# Mutating a nanobody against a PaaI family thioesterase

The target is a PaaI family thioesterase from Sulfobacillus.

Target sequence: MASFDWDNNVCFVCGSDVPGLHLKFSGDSQEVRASAVINPPYQGFEGVVHGGILAGIVDDAMWHVIHQHDETLYPMTAELKVRYHAPARIGERLTVVGHLISFRRRLMVAEAVIEDADGGRLVSAEGRFMPPADA

Starting nanobody, numbered sequentially along the chain: DVQLQESGGGLVQAGGSLRLSCAASGSTISRFWAGWWRQAPGKEREFVARISTSRKKYLADSVKGRFTISIDSAENTLALQMNRLKPEDTAVYYCFAERFNDYWGQGTQVTVSS

A model of the two together, with the target as the first chain:
Amino acid sequence: MASFDWDNNVCFVCGSDVPGLHLKFSGDSQEVRASAVINPPYQGFEGVVHGGILAGIVDDAMWHVIHQHDETLYPMTAELKVRYHAPARIGERLTVVGHLISFRRRLMVAEAVIEDADGGRLVSAEGRFMPPADA
Amino acid sequence: DVQLQESGGGLVQAGGSLRLSCAASGSTISRFWAGWWRQAPGKEREFVARISTSRKKYLADSVKGRFTISIDSAENTLALQMNRLKPEDTAVYYCFAERFNDYWGQGTQVTVSS
């Protein structure tokens, strides 16, 4: 069973004490948000944030909204679907928004998006999450 | 999926005001980039206004200062307040919602008479 140590968060997206993106998510039981500026080590094409990094960001946003909804849950990603609408630029301020969609005993569904500084659509994502194995 | 239905179009004299409404069903409108496009006869669709999922508003230059876009979360509706209307604003106005896919309403006619 997975466990999470908030005093030693090693997540490359939201962990504060490791090299990484250092996103801070806040919100309520239905929605979380973070602001991000992505540095060059995370680029794919020159000046463009790697699509895999964006996938990690949206995955973590969905994780956080699920956890914000029920702090006893430490869900595991089962499926992640990502659509890229426009490039996200290195050095540009991004807004990440995660939404809880549905919650059942073993299945949690969430969505997340990434916007540019003007609110333009960059990334849309859906995710399916499960609690750590309980069988 | 989301279904969109516009209302509030009509005939108005130049300088007048009109409020368009877009009722959303099947999903919560605030989860989408939501807004309005318009199409005058014989012209291509023209962007009017949008609210992003983080609630940032963007309006086309031709309507800035005259139009206001908003969402009523309790009613799950998107609104476009149109003030100081001009004959050039005459068009069919379409509500849109975008996320993974793009969704459109059927349109509502706005006619501004001089």

None of these binders has been made or assayed; structures and binding effects alike are predictions.

## Round 1

Would S52T, in CDR2 of the starting nanobody, help or hurt the interaction with the target?

Result: Hurt, and badly, the prediction says. Binder S52 hydrogen-bonds to target E115 and rests against target G119. With threonine, no reliable bound structure emerges. The hydroxyl is retained, so the added methyl group may be too much for a tight space. The starting design remains the baseline, the best design so far, on which each round builds.

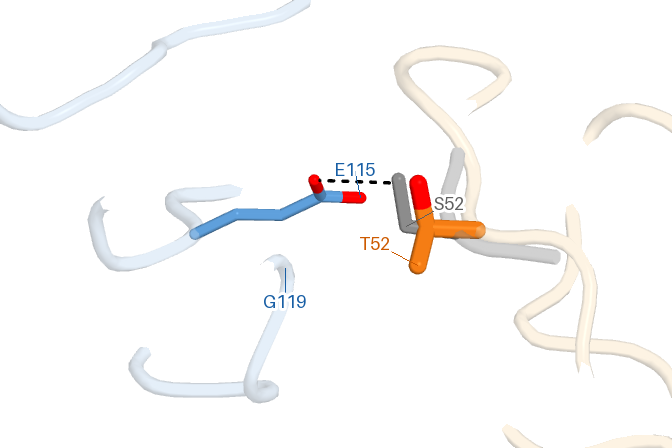
S52T beside target E115 and G119, with the old side chain gray, the new one orange and target residues blue. Throughout, dashed lines are the polar contacts of just the one model drawn; the text counts only contacts that most of the models share.

## Round 2

Does K56N, in CDR2, render the binder less effective at binding the target?

Result: Yes, it is predicted to be less effective. Binder K56 hydrogen-bonds to target T95 and the backbone of A117, and lies against G119. The mutant's placement is uncertain, but asparagine is probably too short to reach the same partners. K56 stays.

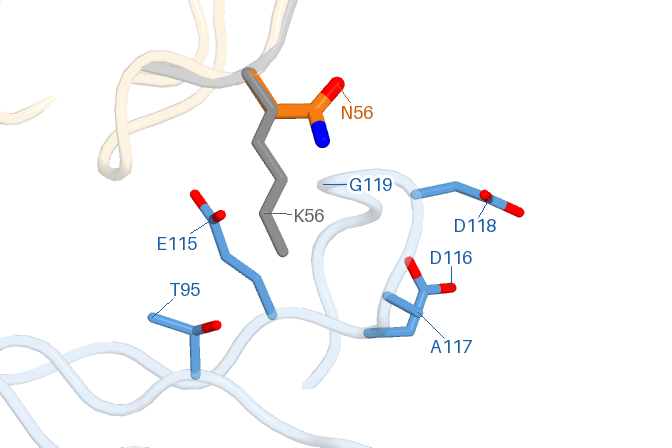
K56N with target T95, A117, D118 and G119.

## Round 3

Is binding impaired by R31K+T53N, in CDR1 and CDR2 respectively?

Result: Yes, predicted binding is impaired. Binder R31 forms a salt bridge with target E111 and leans on H99 and I101, while binder T53 touches target V113 and hydrogen-bonds to E115. The mutant cannot be placed with confidence, and either change could be responsible. Both are dropped.

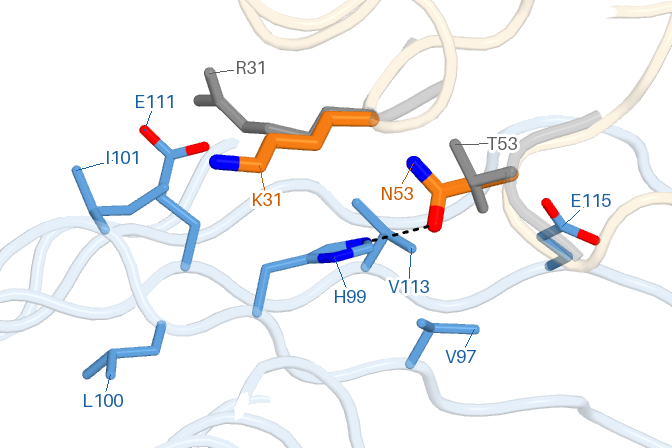
R31K+T53N with target H99, I101, E111, V113 and E115.

## Round 4

Is the effect of D102P, in CDR3, on interface affinity enhancing, neutral or detrimental?

Result: Detrimental, as computed. Binder D102 makes a salt bridge with target R121. Proline cannot supply the charge and also restricts the backbone, though without a dependable mutant structure these remain only likely causes. The baseline stands.

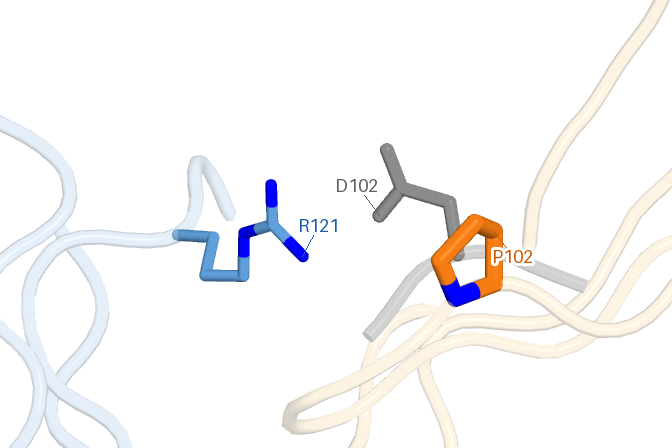
D102P next to target R121.

## Round 5

What is the verdict on S52G+R55F, both in CDR2?

Result: Unfavourable, with much weaker predicted binding. Binder R55 sits near the similarly charged target R33, so phenylalanine could ease a repulsion. Glycine, however, deletes the hydroxyl that binder S52 offers target E115. No trustworthy complex is obtained, and the two effects cannot be separated. Neither mutation is kept.

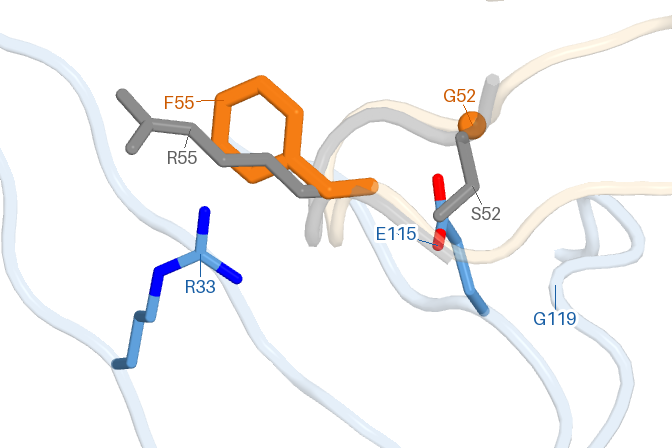
S52G+R55F with target R33, E115 and G119.

## Round 6

Would W33E, in CDR1, help or hurt the interaction?

Result: It is expected to hurt severely. Binder W33 covers target V113, E115, G120 and R121, hydrogen-bonding to E115 and the G119 backbone. The mutant finds no convincing position. A plausible reason is that glutamate brings a negative charge close to target E115. The mutation is discarded.

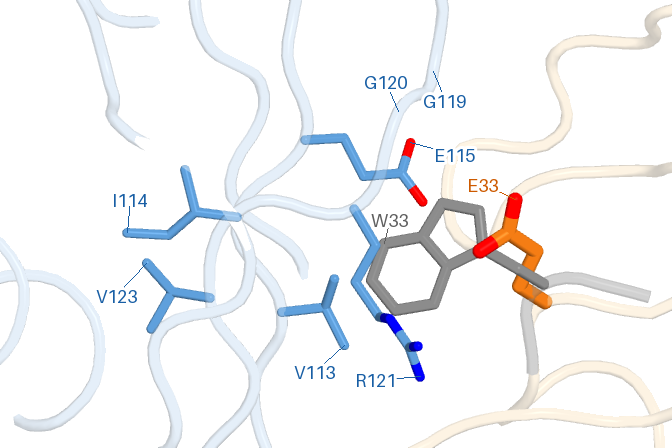
W33E with target V113, E115, G119, G120 and R121.

## Round 7

Does S54E, in CDR2, make the nanobody a less effective binder?

Result: Yes, far less effective in the prediction. Binder S54 hydrogen-bonds through its backbone to target R33 and E115, and through its hydroxyl to E115. The mutant complex is unresolved, but replacing a small donor with a longer, acidic side chain probably turns attraction to E115 into repulsion. S54 stays.

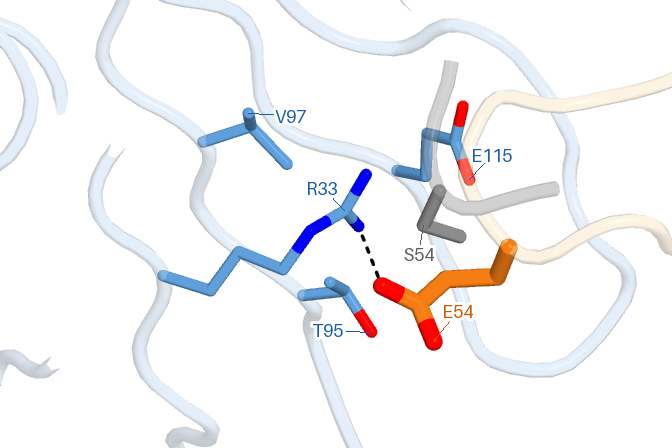
S54E with target R33, T95, V97 and E115.

## Round 8

Is binding impaired by R99G, in CDR3?

Result: Not at all; predicted binding is enhanced. Binder R99 has a salt bridge with target E111 and lies against E111 and V113. Glycine gives these up, along with a backbone hydrogen bond to target H85, but keeps those to R121 and S124. Elsewhere, binder K56 trades its bond to target A117 for packing against D118, while binder R50 and T53 lose contacts with target D118 and V113 respectively.

These mostly lost contacts do not explain the gain. Perhaps glycine lets the loop settle against the target with less strain. R99G enters the baseline.

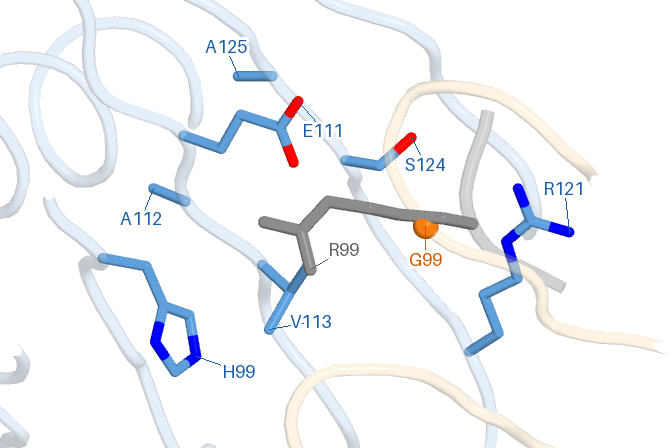
R99G with target E111, V113, R121 and S124.

## Round 9

How should F100Y, in CDR3, be classified: enhancing, neutral or detrimental?

Result: Strongly detrimental to modelled affinity. Binder F100 nestles among target K81, R83, S124, A125 and E126, with a backbone hydrogen bond to R83. The tyrosine version yields no credible complex, suggesting that this site lacks room or a partner for the extra hydroxyl. F100 is retained.

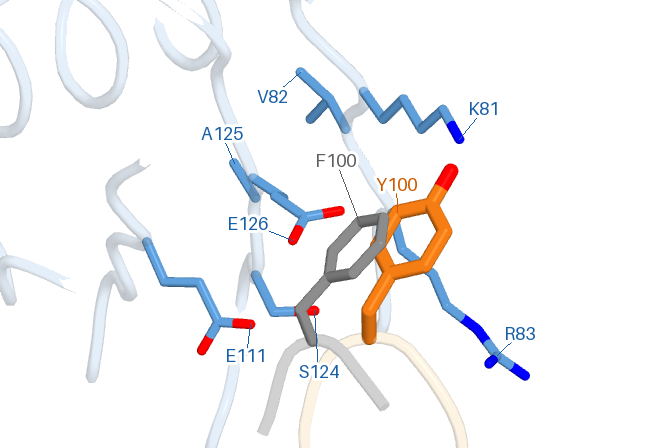
F100Y among target K81, R83, S124, A125 and E126.

## Round 10

What is the verdict on G99I, in CDR3?

Result: Unfavourable; computed binding falls sharply. Binder G99 holds target R121 and S124 through backbone hydrogen bonds, and the mutant has no well-defined bound position. Since arginine can be accommodated here, size alone is an unlikely cause. Isoleucine branches next to the backbone and may distort those bonds. G99 stays.

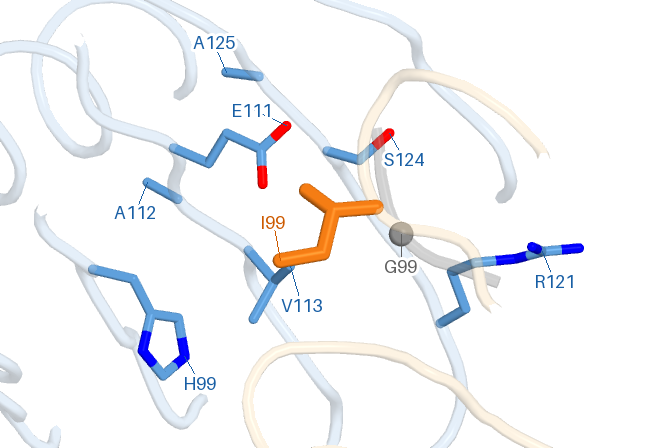
G99I with target E111, V113, R121 and S124.

## Round 11

Would R50V, in CDR2, help or hurt the interaction?

Result: Hurt, by a large predicted margin. In the baseline, binder R50 only grazes target G119, G120 and R121, yet the valine mutant cannot be reliably positioned. Such light contacts do not account for the loss. The baseline is unchanged.

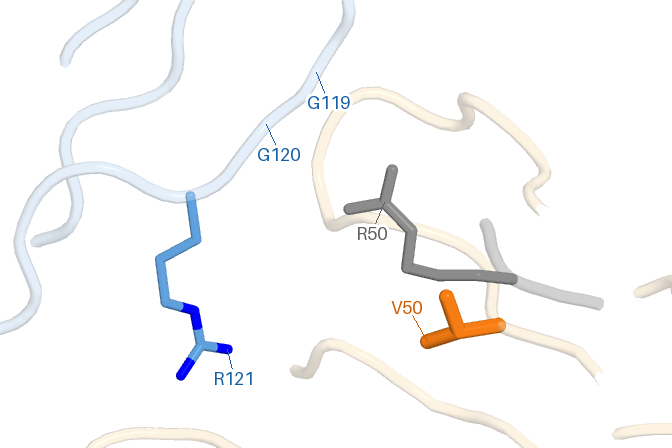
R50V near target G119, G120 and R121.

## Round 12

Does R50G, at the same position, render the binder less effective?

Result: Yes, it is expected to be much less effective, again with no clear bound structure. Both a branched hydrophobic side chain and no side chain fare poorly. Arginine may therefore supply something specific, such as positive charge near target D118 or support for neighbouring binder residues. R50 is kept.

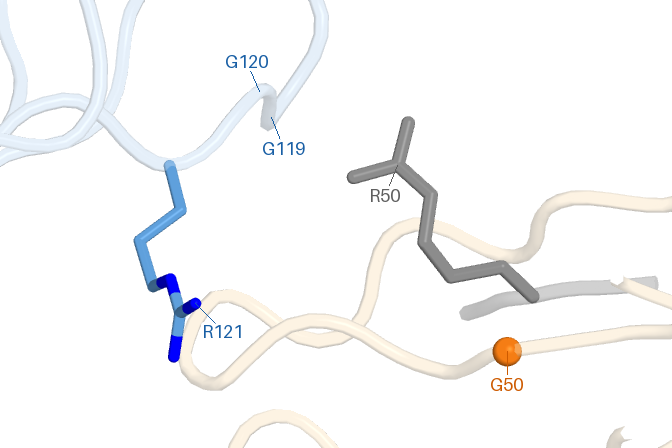
R50G near target G119, G120 and R121.

## Round 13

Is binding impaired by S30R+E98F, in CDR1 and CDR3 respectively?

Result: No, it is predicted to improve. Binder S30 has no consistent target contact, and R30 merely brushes target H99. Binder F98 gives up the salt bridge of E98 with target R121 but still lies against that arginine, whose flat, charged group can pair well with an aromatic ring.

Binder R50 regains its bond to the target D118 backbone and meets G119, binder T53 reaches target V97, and binder W33 loses hold of target V113 and E115. This round cannot apportion the credit, and both mutations join the baseline.

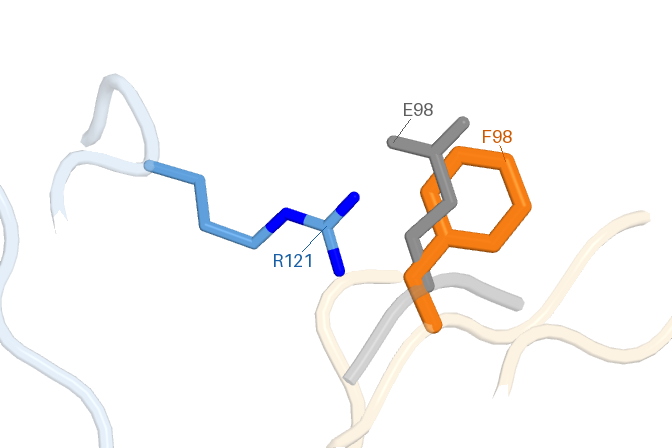
E98F beside target R121.

## Round 14

Is S54N+D102P, spanning CDR2 and CDR3, enhancing, neutral or detrimental?

Result: Highly detrimental to predicted affinity. Binder S54 hydrogen-bonds to target R33 and E115 and touches T95, while binder D102 pairs with target R121. The mutant's binding geometry is uncertain. D102P alone is harmful in round 4; asparagine may also crowd the E115 site, but its share is unknown. Neither is carried forward.

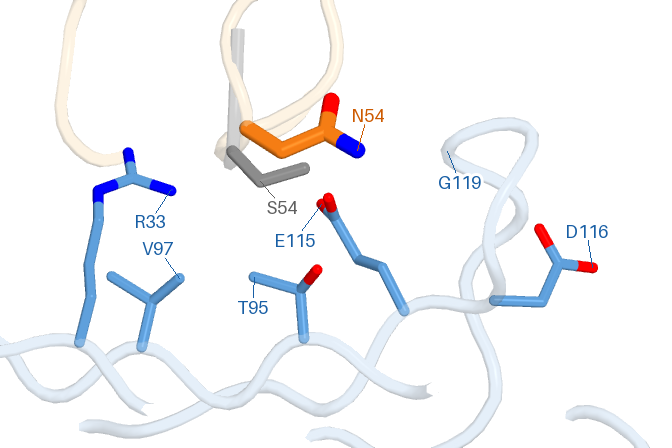
S54N with target R33, T95, V97 and E115.

## Round 15

What is the verdict on W33T+F98E, in CDR1 and CDR3 respectively?

Result: Neutral. Predicted binding is about unchanged. Binder W33 hydrogen-bonds to the target G119 backbone and rests on R121, whereas T33 only skims target E115. Binder E98 restores the salt bridge with target R121. Binder Y58 gains packing against target D118, while binder R50, T53 and S54 each lose some. The mutations could be individually neutral or could cancel out. The baseline stands.

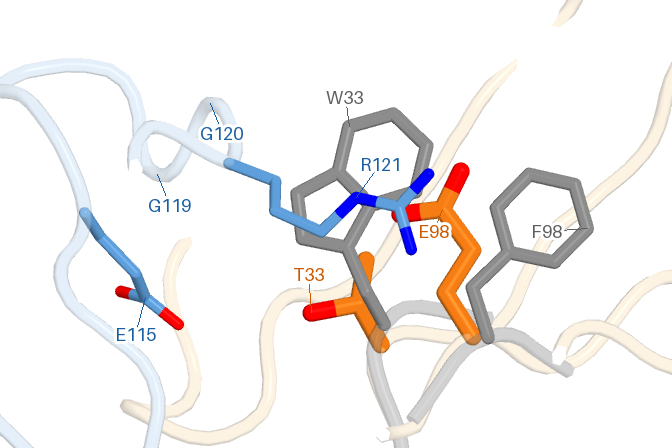
W33T+F98E with target E115, G119, G120 and R121.

## Round 16

Would F100V, in CDR3, help or hurt the interaction?

Result: Hurt greatly, as modelled. Valine still touches target K81, A125 and E126, but loses the packing and backbone hydrogen bonds that binder F100 makes with target R83 and E111. Binder K56 also loses its bond to the target A117 backbone. Together with F100Y, this suggests a site closely matched to phenylalanine, which stays.

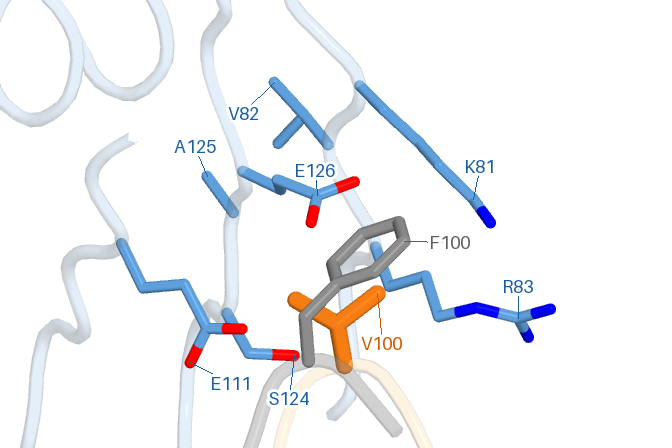
F100V among target K81, R83, E111, A125 and E126.

## Round 17

Does W33T alone render the binder less effective?

Result: No, more effective, according to the prediction. Threonine gives up tryptophan's contacts with target G119 and R121 and scarcely reaches E115. Binder T53 gains a hydrogen bond to target H99 while losing one to E115 and its packing against V113. Binder K56 gains a bond to target T95, and binder R50 stops resting on target G119.

A small, uncharged residue may let CDR2 settle more favourably. Round 15 differs only in having E98, so phenylalanine appears preferable there, at least alongside T33. W33T is adopted.

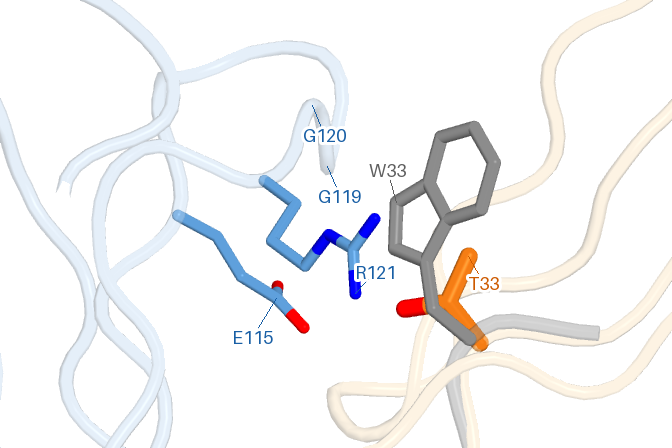
W33T with target E115, G119, G120 and R121.

## What this target wants from a binder

The best design carries S30R+W33T+E98F+R99G. It is predicted to bind far better than the start, with moderate confidence in its modelled interface.

Final sequence: DVQLQESGGGLVQAGGSLRLSCAASGSTIRRFTAGWWRQAPGKEREFVARISTSRKKYLADSVKGRFTISIDSAENTLALQMNRLKPEDTAVYYCFAFGFNDYWGQGTQVTVSS

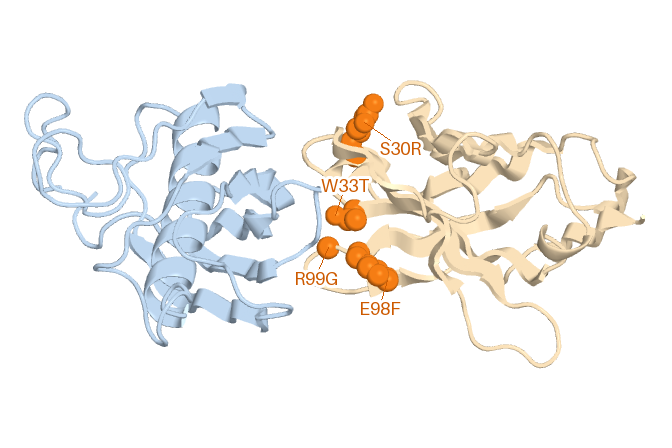
The final complex, with the target pale blue, the binder pale orange and side chains that differ from the start as orange spheres.

In CDR2, the predictions favour small hydroxyl side chains at binder positions 52 and 54, facing target E115. They also favour the long, positive R50 and K56 beside the target loop around D118. Binder R31 pairs with target E111 and binder T53 bonds to target H99, although their separate importance is untested.

In CDR3, they favour phenylalanine at binder position 100 against the target strands, glycine at 99, and F98 and D102 around target R121. In CDR1, a small, neutral threonine at 33 suits this background, while the contribution of binder R30 is unknown.

The predictions argue against acidic residues near target E115, branching next to the backbone at binder positions 52 and 99, shorter neutral residues at 50 and 56, tyrosine or valine at 100, and proline at 102.